The starting design is a nanobody set against DndE, a DNA sulfur modification protein from Desulfovibrionaceae.

Target: MEELTIQRIPFTKDADNKLRSLKARTGITPNILCRIGFCMSLELPTEPNDVSEAEKGREINRFTLFGEYESCFLAMLAIWKKKKGSTCSLDELLIRHMNRGATSIAQSIHLFK

Starting nanobody: QVQLQESGGGLVQPGGSLRLSCAASGRSLSLATLGWFRQAPGKGREFVASIRGYDGRTDYTDSVKGRFTISRDNAKNTMYLQMNNLKPEDTATYYCARARSLNNVISVEDYGHWGQGTQVTVSS

Predicted complex (target, then binder):
Amino acid sequence: MEELTIQRIPFTKDADNKLRSLKARTGITPNILCRIGFCMSLELPTEPNDVSEAEKGREINRFTLFGEYESCFLAMLAIWKKKKGSTCSLDELLIRHMNRGATSIAQSIHLFK
Amino acid sequence: QVQLQESGGGLVQPGGSLRLSCAASGRSLSLATLGWFRQAPGKGREFVASIRGYDGRTDYTDSVKGRFTISRDNAKNTMYLQMNNLKPEDTATYYCARARSLNNVISVEDYGHWGQGTQVTVSS
Repeated sequence: MEELTIQRIPFTKDADNKLRSLKARTGITPNILCRIGFCMSLELPTEPNDVSEAEKGREINRFTLFGEYESCFLAMLAIWKKKKGSTCSLDELLIRHMNRGATSIAQSIHLFK
Repeated sequence: QVQLQESGGGLVQPGGSLRLSCAASGRSLSLATLGWFRQAPGKGREFVASIRGYDGRTDYTDSVKGRFTISRDNAKNTMYLQMNNLKPEDTATYYCARARSLNNVISVEDYGHWGQGTQVTVSS
């Protein structure tokens, strides 16, 4: 199995702003929001866009992000990669899905009202 | 739009040192993978070094390992190539470039934005 090498997951400034706004609105911590958003992103039919040109916002430590459920989330990512036939590394796919995930969860803000 | 501009090239004797800079404007480079390529007369562009944005991991072509060091300063939106113990074979036009990928990539085709180039000449 391909291994992740990333230890801190970078979020774009836009994604970071969305997570801050959602935390303020809902009281839900960014790690939980990111986990939900990640799953939402995996359900989308498209490969998430590259983020290399975006301004960086916060980083979240890999253990903080996933906690004790890391193996489960990484398995879901690996299955997604295999199903889609993506040639991107797991590190890059994790970054892309987490950032698209922040957008996905932010677009569902009405569900938290 | 990103614009890349190299500086720091020049004439140097064998064994000498130069530091190249690549300044970016327009867009942040903080997540980008950045690279240096070089082109000697009559040859294609060849990979020299790359630095991955999210963790700073570097990669070097074998002929420059131990002599060249790539680095970046995200606050200044600038990448550097420190070149030590220069040899006549290092004579080339040096280009900085921004990758289309977040990973360390080595092919010209993996890079989508390029600087204008700066000349490095190593001769007695």

Numbering is sequential along each chain, not by an antibody scheme, and residues belong to the nanobody unless marked as the target's. CDR1 follows the target's loop from S52 to K56, CDR2 places Y54 among target I6, P10, D91 and I95, and CDR3 spans that loop and the helix bearing target E92. All structures and substitution effects here come from computer prediction, not measurement. Each round modifies the parent, the best design so far.

## Round 1: Y54F and R98N

Y54 hydrogen-bonds to target D91, while R98 bonds to the backbone of target S52 and lies against E53. With Y54F and R98N, binding is predicted to deteriorate. Phenylalanine keeps most of the packing but has no hydroxyl for D91, and asparagine makes no lasting contact. CDR1 also loosens, and new bonds from R52 and L102 apparently cannot compensate.

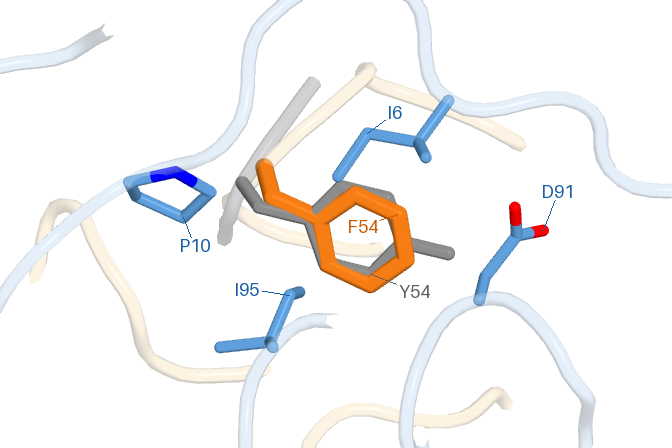
Y54F beside target I6, P10, D91 and I95, with the old side chain gray, the new one orange and the target blue. Only one of the repeated predictions is pictured each time, with dashes for its possible hydrogen bonds; the discussion ignores those that don't recur across predictions.

## Round 2: R27H and L31W

R27 grazes target E53, and L31 rests on target P10, S52 and K56. The expectation is that R27H with L31W weakens binding. Histidine bonds to the backbone of target E53 and tryptophan reaches target T12 and V51, but S28, S30 and A32 lose their holds. The bulky ring may displace CDR1.

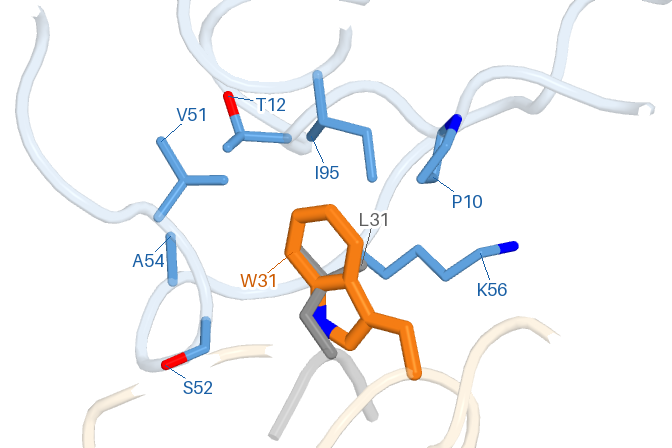
L31W among target P10, T12, V51 and K56.

## Round 3: L31Y and Y54K

These substitutions replace both residues that pack against target P10. The variant shows sharply reduced predicted binding. No reliable pose emerges; plausibly, flexible, charged lysine is a poor substitute for a ring lying on target I6 and I95.

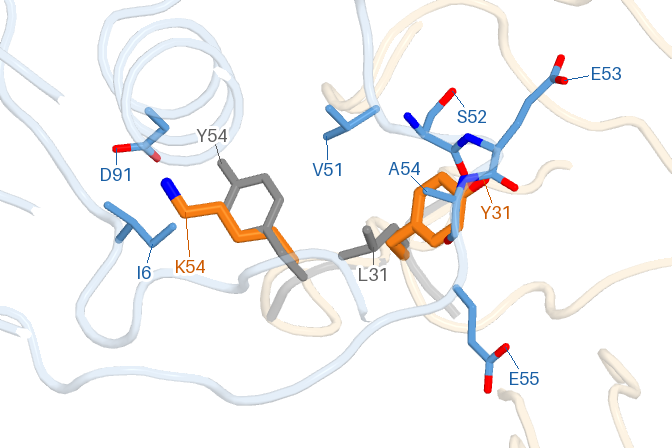
L31Y and Y54K overlaid on the parent's pose near target I6, S52 and D91.

## Round 4: R52E and Y54Q

R52 brushes target T5 and D91, beside the patch Y54 covers. With R52E and Y54Q, predicted binding deteriorates badly. The model finds no convincing placement. Glutamate may repel target D91, while glutamine gives up the aromatic surface.

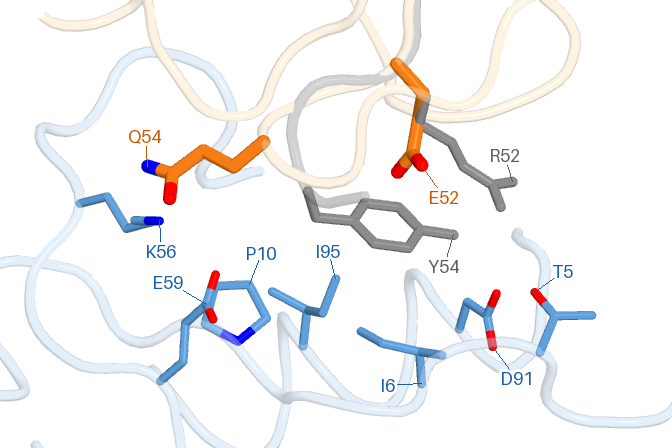
R52E and Y54Q overlaid on the parent's pose near target T5, I6 and D91.

## Round 5: R52N and N103R

R52 only skims the target, as does N103 near target S89 and E92. The pair is expected to weaken binding greatly. The pose becomes uncertain, which such faint contacts do not explain. Placing arginine near an acidic surface is evidently no guarantee of a gain.

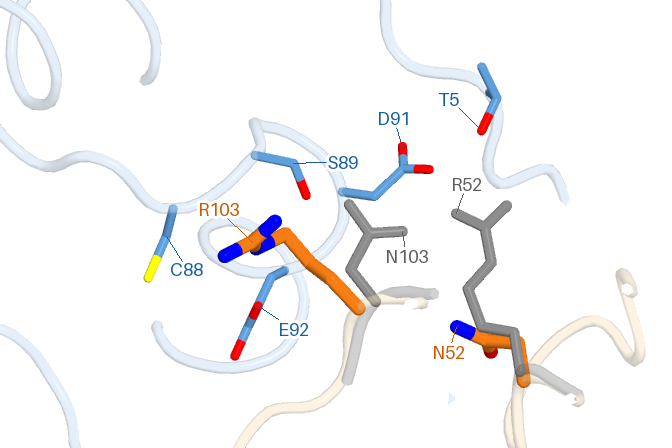
R52N and N103R overlaid on the parent's pose near target T5, S89 and E92.

## Round 6: L31P and R98Q

L31 and R98 both touch target S52. This variant shows much poorer predicted binding, with no dependable pose. Proline could distort CDR1, and glutamine removes a positive charge beside target E53.

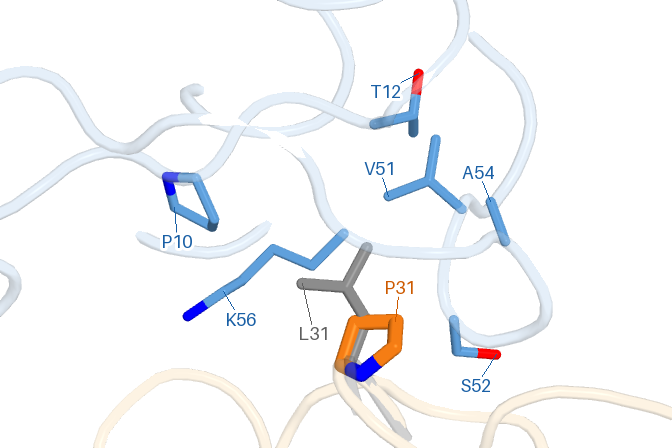
L31P overlaid on the parent's pose near target P10, S52 and K56.

## Round 7: Y54E and S101D

Y54 and S101 hydrogen-bond to target D91 and E92, respectively. With Y54E and S101D, modelled binding falls steeply. No settled arrangement appears, probably in part because both substitutions set acid against acid.

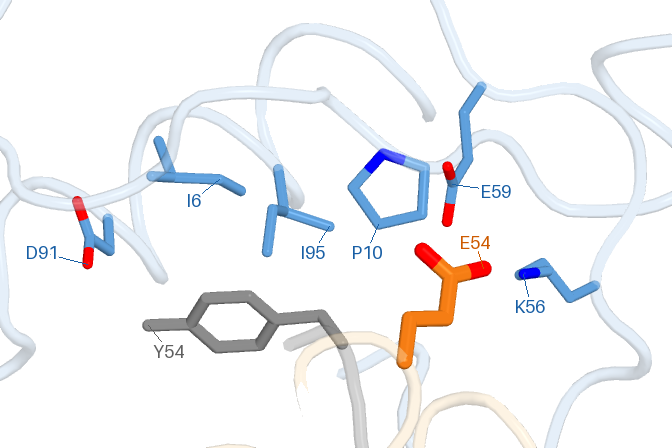
Y54E overlaid on the parent's pose near target I6, D91 and I95.

## Round 8: G26H and R98K

G26 has no stable contact, and R98 sits against target S52 and E53. The prediction is that G26H with R98K strengthens binding, so this variant becomes the parent. Lysine hydrogen-bonds to target S52 and forms a salt bridge with E53. The L102 backbone now bonds to target E92, although A32 and S101 lose their hydrogen bonds. H26 makes no steady contact, so lysine is the likelier cause, but it is not tested alone.

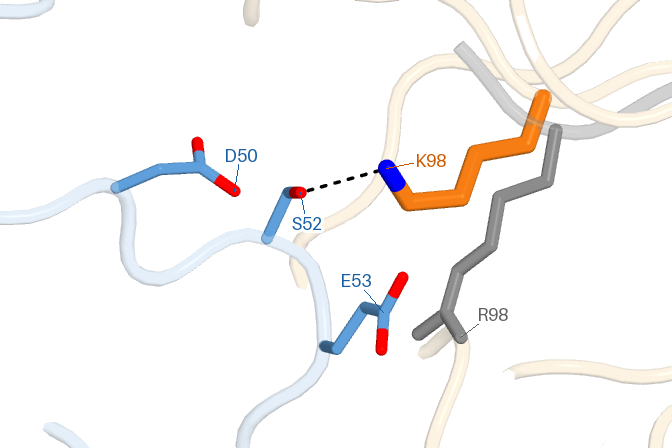
R98K beside target D50, S52 and E53.

## Round 9: S101P and L102W

S101 now only brushes target E92, while L102 packs against target S52, E92 and I95. The variant shows far weaker predicted binding and cannot be placed reliably. Proline may bend CDR3 unfavorably, or tryptophan may overfill the leucine site.

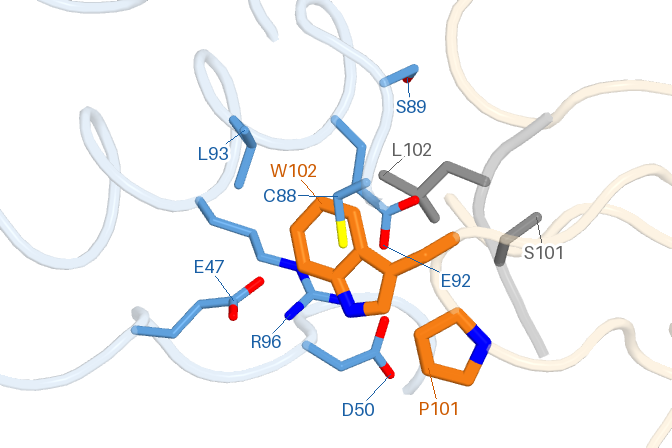
S101P and L102W overlaid on the parent's pose near target D50, E92 and R96.

## Round 10: R27Y and S30V

In this parent, R27 forms a salt bridge with target E53, and S30 bonds to the backbone of target K56. With R27Y and S30V, binding is predicted to deteriorate markedly. Both new side chains touch the same partners, but through packing alone. Losing the charge pair is a plausible cost, though valine may contribute.

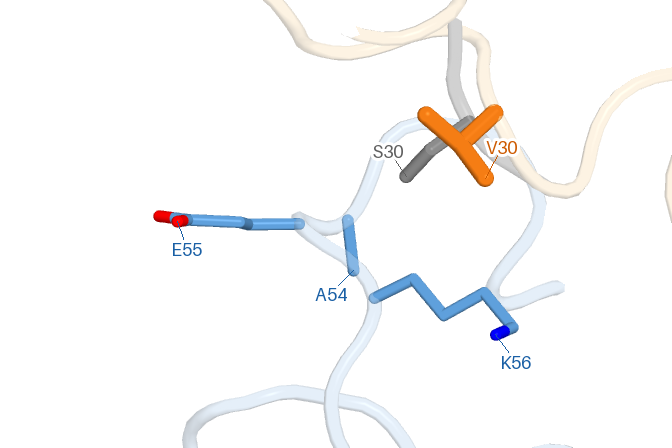
S30V beside target A54, E55 and K56.

## Round 11: S30D and L31S

S30 and L31 both meet target K56, and L31 also covers target P10. These substitutions are expected to weaken binding severely. No credible pose results. Serine is probably too small and polar to replace leucine's packing.

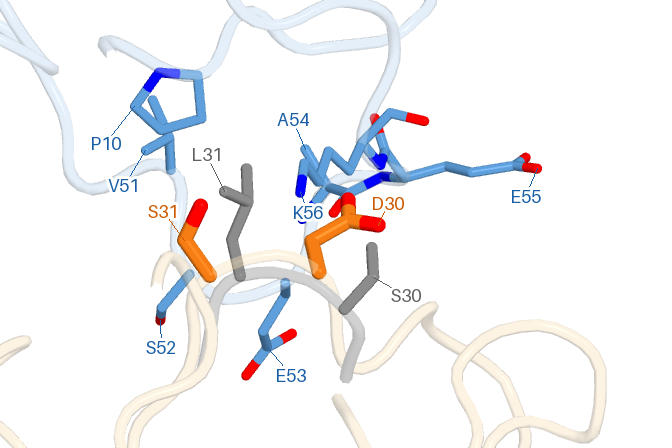
S30D and L31S overlaid on the parent's pose near target P10, E55 and K56.

## Round 12: L31F and K98R

L31 lies on target P10 and K56, while K98 holds target S52 and E53. The variant shows reduced predicted binding. Phenylalanine spreads onto target F11, T12, V51, S52 and A54, and arginine keeps the E53 salt bridge but loses S52. A wider footprint need not mean a better fit.

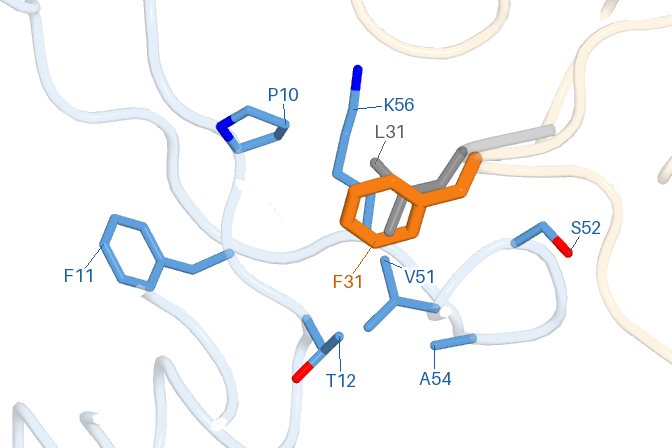
L31F among target P10, F11, T12, V51 and K56.

## Round 13: S28K and L102H

S28 rests against target E55, and L102 against target S52, E92 and I95. With S28K and L102H, modelled binding declines. Lysine leaves E55, while histidine bonds to target D50 but gives up I95 and the backbone bond to E92. Y54 also loses its bond to target D91. The new polar contacts seem not to repay these losses.

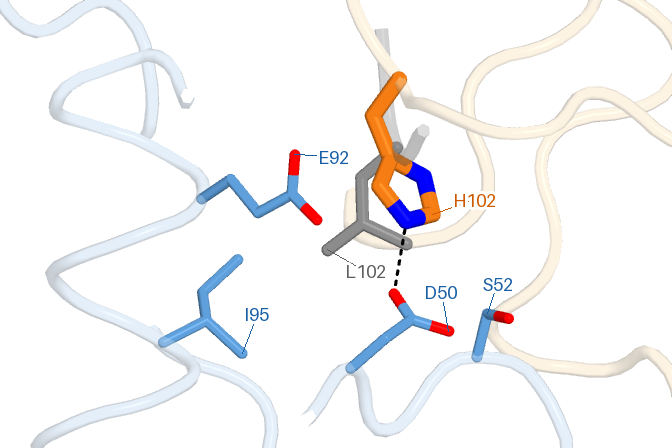
L102H beside target D50, S52, E92 and I95.

## Round 14: Y54P and L102V

Y54 and L102 both pack against target I95. The pair is expected to weaken binding substantially. Proline retains target I6 and P10 but leaves D91 and I95, and valine loses target S52 and the backbone bond to E92. The smaller side chains probably leave the surface underfilled.

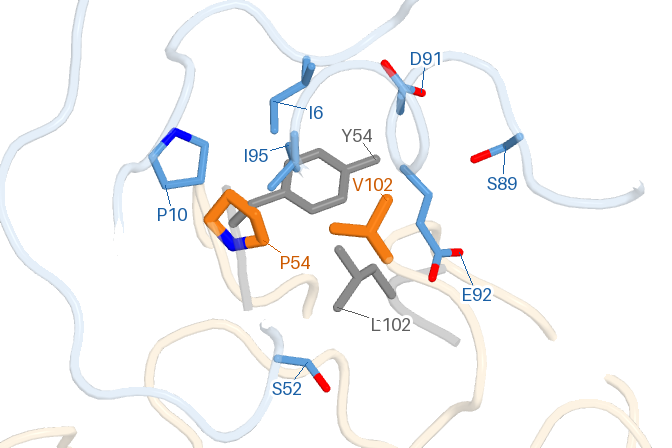
Y54P and L102V near target I6, P10, E92 and I95.

## Round 15: S101T and N103S

S101 skims target E92, and N103 has no persistent contact. The variant shows improved predicted binding and becomes the parent. Threonine still only grazes target E92, and serine brushes target S89 and E92. These contacts do not explain the gain, which might reflect the shape of CDR3.

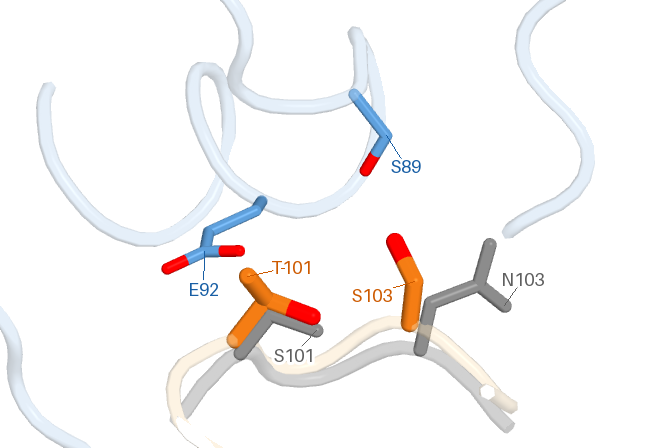
S101T and N103S beside target S89 and E92.

## Round 16: L29I and S30E

L29 lightly touches target S52, and S30 bonds to the backbone of target K56. With L29I and S30E, binding is predicted to improve, and both are kept. Isoleucine makes no steady contact, while glutamate lies against target K56, so the serine's hydrogen bond is dispensable. Opposite charges may help, although no salt bridge is seen.

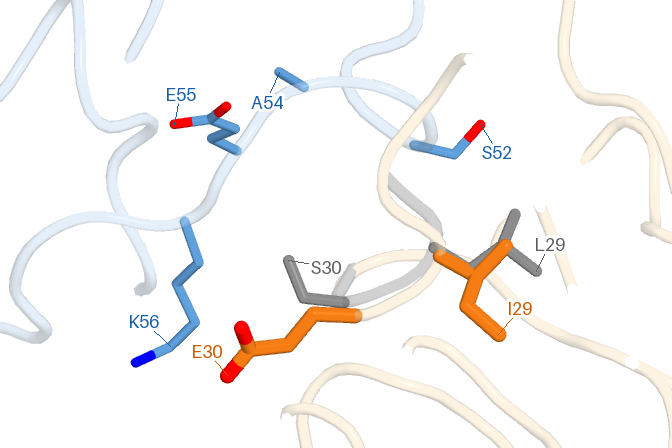
L29I and S30E near target S52, E55 and K56.

## What the target wants

The best design carries G26H, L29I, S30E, R98K, S101T and N103S. It has a confidently modelled interface and is predicted to bind far better than the start.

Final nanobody: QVQLQESGGGLVQPGGSLRLSCAASHRSIELATLGWFRQAPGKGREFVASIRGYDGRTDYTDSVKGRFTISRDNAKNTMYLQMNNLKPEDTATYYCAKARTLSNVISVEDYGHWGQGTQVTVSS

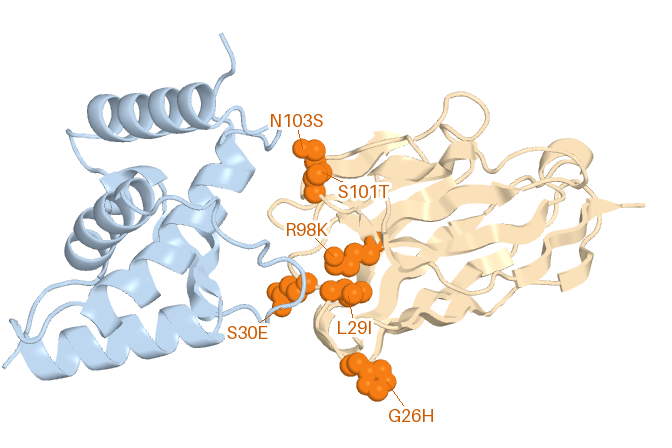
The final complex, with the target pale blue, the nanobody pale orange and the changed side chains as orange spheres.

Because substitutions came in pairs, individual preferences remain inferences. The predictions favor tyrosine at 54, its ring on target I6, P10 and I95 and its hydroxyl at D91. They favor leucine at 31, against target P10 and K56, and at 102, where the backbone bonds to target E92. Every variant replacing one of these residues fares worse.

Around target E53, which framework V2 also contacts, they favor positive charge from R27 and K98. At the margins, the favored design has serine at 28 against target E55, glutamate at 30 against target K56, and small polar residues at 101 and 103. The predictions discourage bulky rings at 31 and 102, prolines at the contact positions tried, loss of R52, and acidic side chains facing target D91 and E92.